Student: The target is an HPF/RaiA family ribosome-associated protein from a Deltaproteobacteria bacterium.

Target sequence: MKMPLEISSRKVELSQEIRDLIQEKSEKLDHLYDDIVRCRVIIDMPHRSQRSGTFYEVRLDLTVPGGEVIVRQEPGEDLYVAIFNSFEVAQRRLKDYAGKRRGEVKLHTEKPIAQVAKIFHDEGYGFLVTPDGREIYFHENALLNGKFKDLEMGRAVQFVEREGDEGPQASSITLL

Starting minibinder: SEEEERRRRLAEKLAEMQRRYQELKAAGELTTEKMREFIAQFALFDEDDELGDEAFDLRQAMLEGLREAQRRRRERQQ

Predicted complex (target, then binder):
Amino acid sequence: MKMPLEISSRKVELSQEIRDLIQEKSEKLDHLYDDIVRCRVIIDMPHRSQRSGTFYEVRLDLTVPGGEVIVRQEPGEDLYVAIFNSFEVAQRRLKDYAGKRRGEVKLHTEKPIAQVAKIFHDEGYGFLVTPDGREIYFHENALLNGKFKDLEMGRAVQFVEREGDEGPQASSITLL
Amino acid sequence: SEEEERRRRLAEKLAEMQRRYQELKAAGELTTEKMREFIAQFALFDEDDELGDEAFDLRQAMLEGLREAQRRRRERQQ
């Protein structure tokens, strides 16, 4: 690995599974982005109680030309999941960083916005309406956050449209 | 074309993962073990920009759902 990797852990014994995950994810970053100067993984367990449970803090510090990319996760109960997600967030931020360095216009195409137009709570589906008046079917399983039973007409959402078995539909919906 | 068929199969896989996640969430069976199983499948989407973005969004939603499920379990132990 060309990128130096430093792992700091306080009061946490790192299993082989965790070390393997960190190695694998760091190697992937180094493969994708050849200008990372250093990767530091900082793991701590600052709090443990019977009521609160065990929580891990994970922080990634990536040194790049011109600055640092720092990723901190919400404290979590599972170290593997926290580390995995930290690296995934870092990869996305490095993608943005690399695009800016090359002078590229960042074309994260914003997902289209619509409103909930109709809801059939008992049947488990509904329809979105786009600003240009198109109605788009969605199944309750498309809703990524919140609960379908609590969904109300007029709610603003972002969505992804896909061709479904019976025509266009929203494959995923994020409540705004 | 072969690329269009590949993207269709990946999109179907992502939809399957989303359905499975919603079933687990609704049943109160979302656990760290299940999340790790999903994590292993997400690598399939690394090569596609749009599906990769959708996979990222789904993964973030799954993490929020997992955190909520864990919070509920802790509250039940009080």

Tutor: All structures and binding changes here are computed predictions, unconfirmed by measurement.

Student: The first variant combines K25Y and R36G. Binder Lys25, in helix 1, grazes target Leu144 and Gly146. Arg36, in helix 2, forms salt bridges with target Glu17 and Asp78 and rests on Tyr80.

Tutor: Predicted affinity decreases sharply, and no reliable pose emerges. Glycine probably sacrifices the salt bridges and loosens the helix, but K25Y could share the blame.

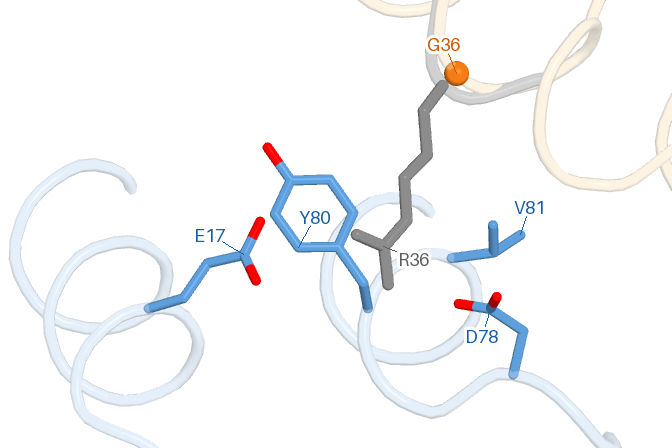
R36G near target Glu17, Asp78, Tyr80 and Val81, with the old side chain gray, the new orange and target residues blue. Only one of the repeated predictions is pictured each time, with dashes for its possible hydrogen bonds; the text goes by what most predictions agree on, which may be fewer bonds.

Student: What about Q22I? Gln22, in helix 1, lies against target Asn141 and hydrogen-bonds to the Leu143 backbone.

Tutor: It scores level with the starting design, which remains the baseline. Isoleucine still meets Asn141, so the lost hydrogen bond seems dispensable.

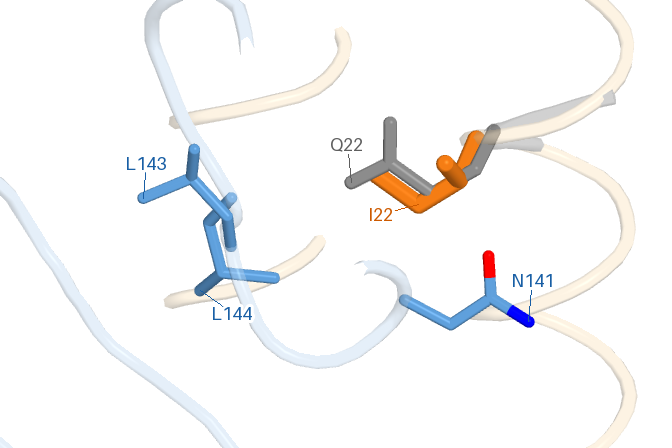
Q22I beside target Asn141, Leu143 and Leu144.

Student: And L51F? Leu51, in helix 3, only brushes target Arg162.

Tutor: This is expected to be a stronger binder and becomes the baseline. Phenylalanine settles against Arg162, and binder Glu50 gains a backbone hydrogen bond to that arginine. An aromatic face plausibly suits its flat, charged end.

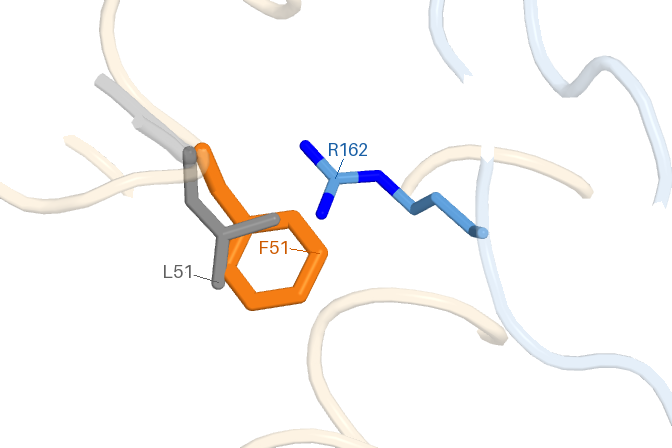
L51F beside target Arg162.

Student: How do D46G and F56V fare together? Asp46, in helix 2, pairs with target Lys28, while Phe56, in helix 3, contacts target Val89 and Arg92.

Tutor: They score far below the baseline, with no trustworthy pose. Losing the charge pair, shrinking the ring to valine, or both could be responsible.

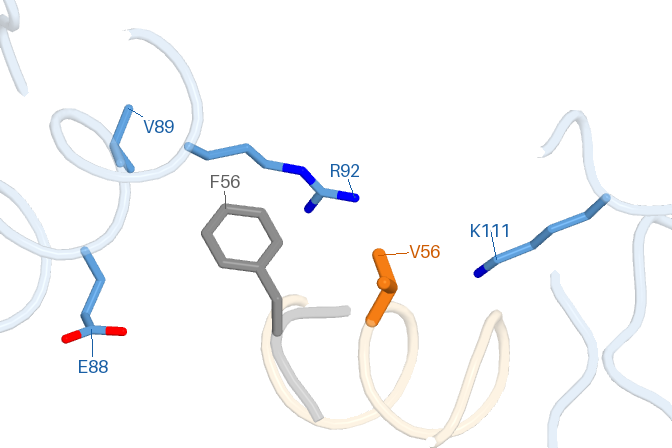
F56V, overlaid on the earlier pose, with target Glu88, Val89, Arg92 and Lys111.

Student: What happens with R59L? Arg59, in helix 3, leans on target Phe84 and Glu88, making a salt bridge with the latter.

Tutor: Predicted affinity increases greatly, and Leu59 is carried forward. It touches both residues without the salt bridge, while binder Asp49 gains one with target Lys95. A nonpolar side chain probably suits Phe84 better, since burying a charge is costly.

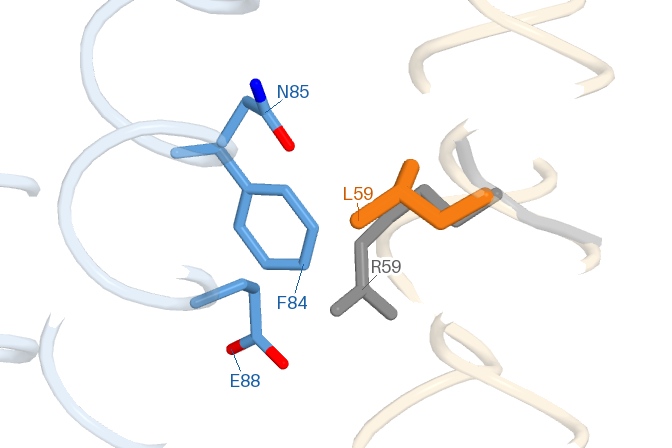
R59L among target Phe84, Asn85 and Glu88.

Student: Does R72F matter? Arg72, in helix 3, sits near target Lys147, another positive charge.

Tutor: Predicted affinity hardly moves, so the baseline stands. Phenylalanine finds no lasting contact, and the repulsion it removes was apparently minor.

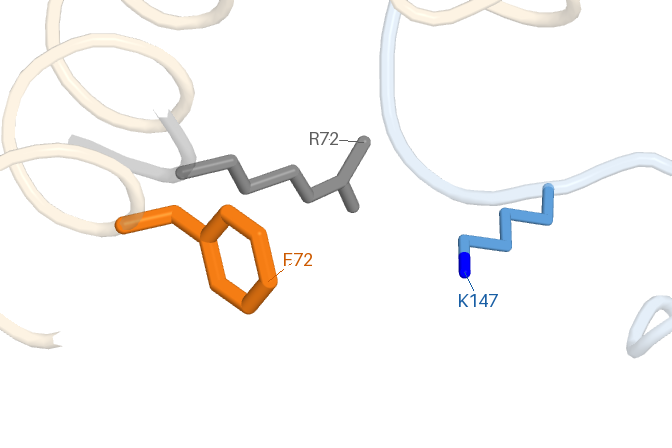
R72F near target Lys147.

Student: And E54Y with R72Y? Arg72 again neighbours target Lys147. Glu54, in helix 3, contacts target Val160, pairs with Arg162 and hydrogen-bonds to Ser171 and Ser172.

Tutor: That variant is expected to be a much weaker binder. It docks differently, with Tyr54 on target Pro112, Ile113 and Pro131, and Tyr72 on target Leu21, Tyr80 and Phe84. Since position 72 tolerated a ring, losing Glu54's polar network is the likelier cause, though neither mutation is isolated.

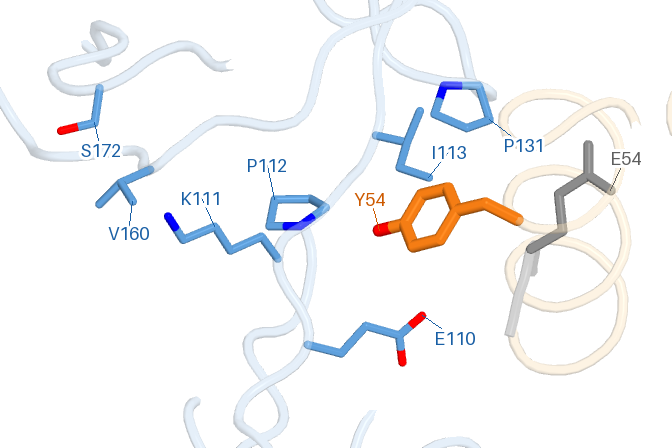
E54Y with target Glu110, Lys111, Pro112, Ile113, Pro131, Val160 and Ser172.

Student: What of L63M and G65A, both in helix 3? Leu63 touches target Asn85, and Gly65 has no persistent contact.

Tutor: The pair scores above the baseline and replaces it. Methionine reaches target Val81 as well as Asn85, and binder Tyr21 gains a hydrogen bond to the target's Leu144 backbone. Ala65 makes no steady contact but may stabilize the helix. Either mutation could account for the gain.

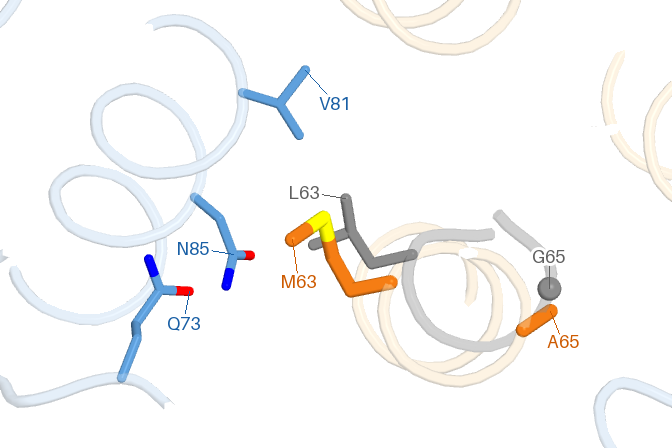
L63M and G65A near target Gln73, Val81 and Asn85.

Student: How about L59I, where leucine rests on target Phe84 and Glu88?

Tutor: Predicted affinity is essentially unchanged, and leucine stays. Isoleucine meets the same residues, suggesting that nonpolar character matters more than branching.

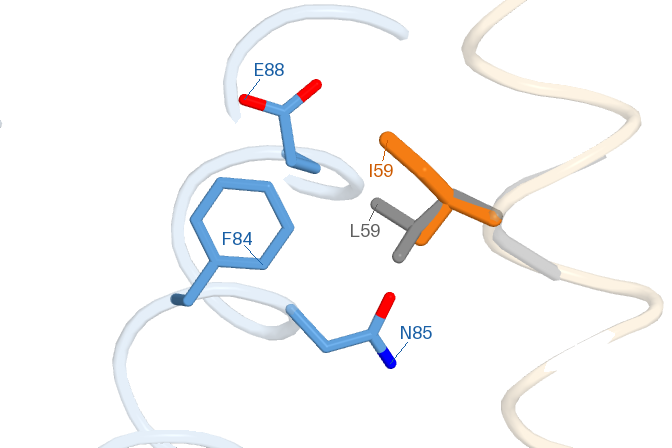
L59I among target Phe84, Asn85 and Glu88.

Student: Now take M35W with D57Q. Met35, in helix 2, touches target Val81, and Asp57, in helix 3, pairs with target Lys111.

Tutor: Predicted affinity decreases steeply. Trp35 still touches Val81, but binder Ile39 loses Val81 and binder Phe42 loses target Phe84. Gln57 keeps only a hydrogen bond to Lys111. Tryptophan may wedge helix 2 away, and the missing charge may hurt too; their shares are unknown.

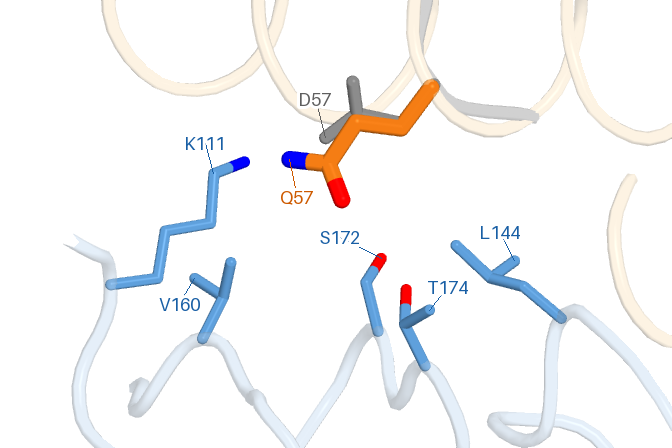
D57Q with target Lys111, Leu144, Val160, Ser172 and Thr174.

Student: And R67K? Arg67, in helix 3, lies against target Glu74.

Tutor: It scores about even with the baseline and is not kept. Lysine forms a salt bridge with Glu74, while binder Asp53 loses one with target Arg92. Either positive residue seems adequate.

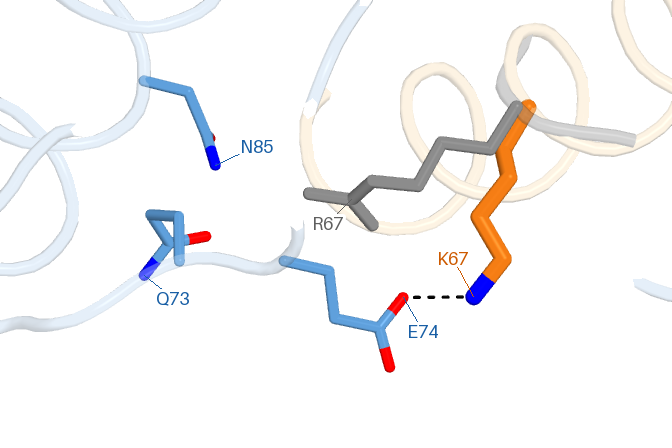
R67K near target Gln73, Glu74 and Asn85.

Student: What does F51L do, with Phe51 currently against target Arg162?

Tutor: The reversal is expected to give a weaker binder, so phenylalanine stays. Leucine also contacts Arg162 here, which suggests the ring offers something beyond mere contact.

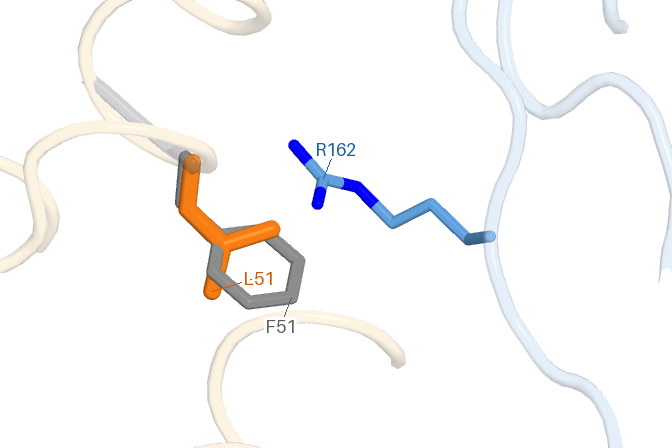
F51L beside target Arg162.

Student: And Q78R? Gln78, at the binder's tail, hydrogen-bonds to the backbone of target Arg51.

Tutor: Predicted affinity holds steady, as does the baseline. Arginine has no stable partner, so this probably flexible end seems to contribute little.

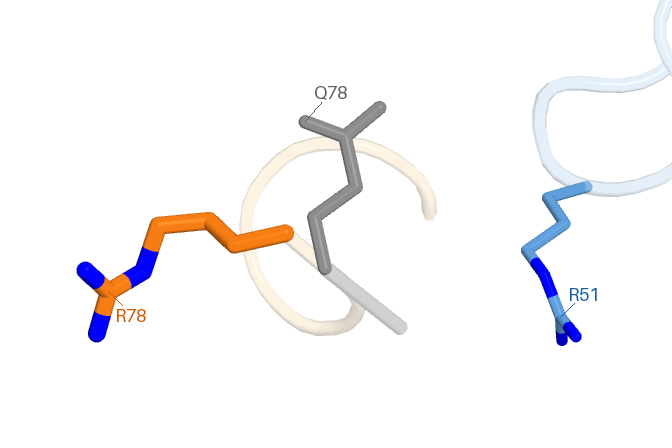
Q78R near target Arg51.

Student: What about M63N, given that Met63 touches target Val81 and Asn85?

Tutor: It scores much the same, and methionine remains. Asparagine gives up Val81 but hydrogen-bonds to Asn85. That bond may compensate, or the earlier gain may owe more to Ala65.

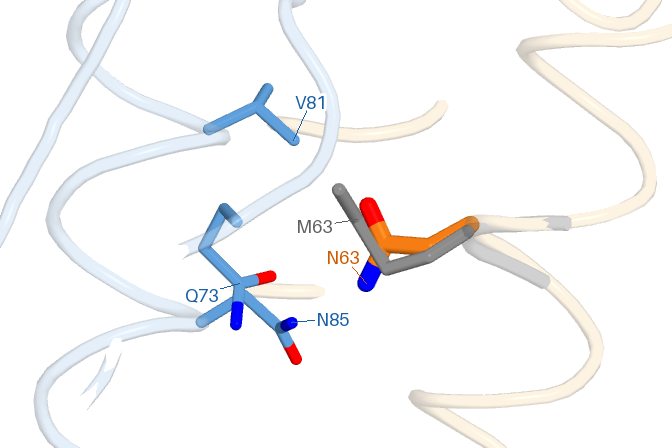
M63N near target Gln73, Val81 and Asn85.

Student: Consider E50D with R74E, both in helix 3. Glu50 makes a salt bridge and a backbone hydrogen bond with target Arg162. Arg74 rests on target Phe55 and pairs with Glu77.

Tutor: Predicted affinity barely shifts, and neither is adopted. Asp50 retains the salt bridge. Glu74 loses its contacts, but binder Arg73 takes over the pairing with Glu77, perhaps cushioning the charge reversal.

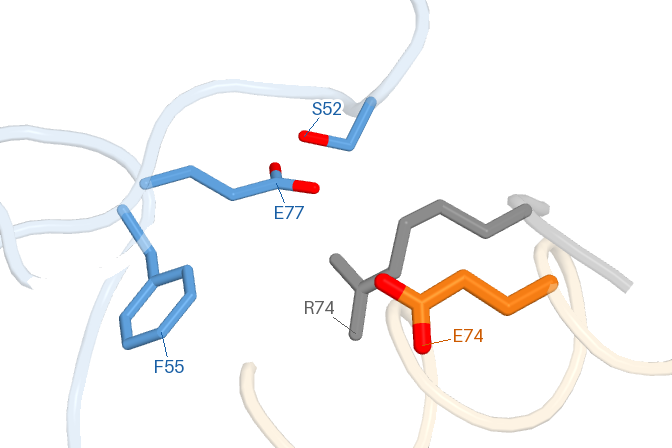
R74E near target Ser52, Phe55 and Glu77.

Student: And E50D alone, changing only that partner of target Arg162?

Tutor: It scores on a par with the baseline, which is retained. The salt bridge survives without the backbone hydrogen bond, so either acid appears to serve.

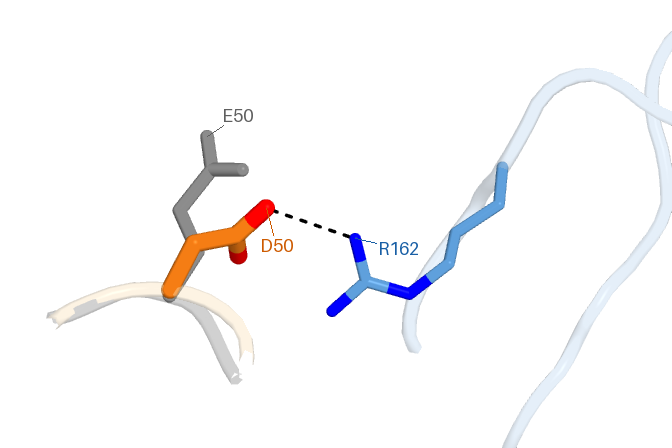
E50D beside target Arg162.

Student: Which design comes out best overall?

Tutor: The one carrying L51F, R59L, L63M and G65A. It has a confidently modelled interface and is expected to be a much stronger binder than the start.

Final sequence: SEEEERRRRLAEKLAEMQRRYQELKAAGELTTEKMREFIAQFALFDEDDEFGDEAFDLLQAMMEALREAQRRRRERQQ

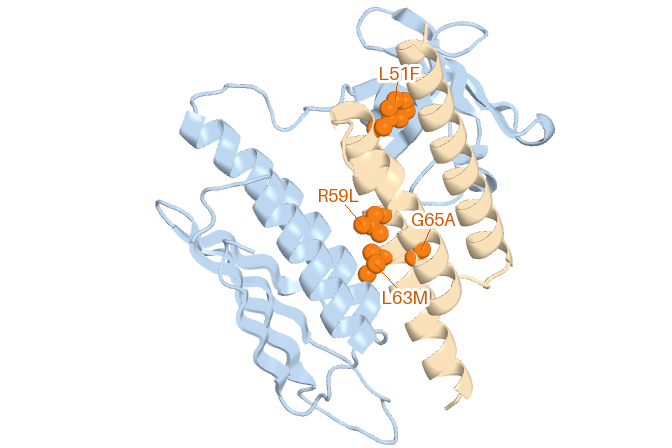
The final complex, with the target pale blue, the binder pale orange and side chains differing from the start as orange spheres.

Student: So what does this target want from a binder?

Tutor: The predictions favor nonpolar packing around target Val81, Phe84 and Val89, supplied by binder Met35, Ile39, Phe42, Phe56 and Leu59. The clearest preferences are leucine or isoleucine at 59 rather than arginine, and phenylalanine at 51 against target Arg162. Met63 and Ala65 help as a pair, although 63 also accepts asparagine.

They also favor keeping complementary charges: binder Arg36 by target Glu17 and Asp78, Asp46 by Lys28, Glu54 by Arg162 and the serines, and Asp57 by Lys111. Removing these charges, shrinking Phe56 or enlarging Met35 looks best avoided, though that evidence comes only from paired mutations. Binder positions 22, 50, 67, 72, 74 and 78 accept some substitutions with little predicted effect.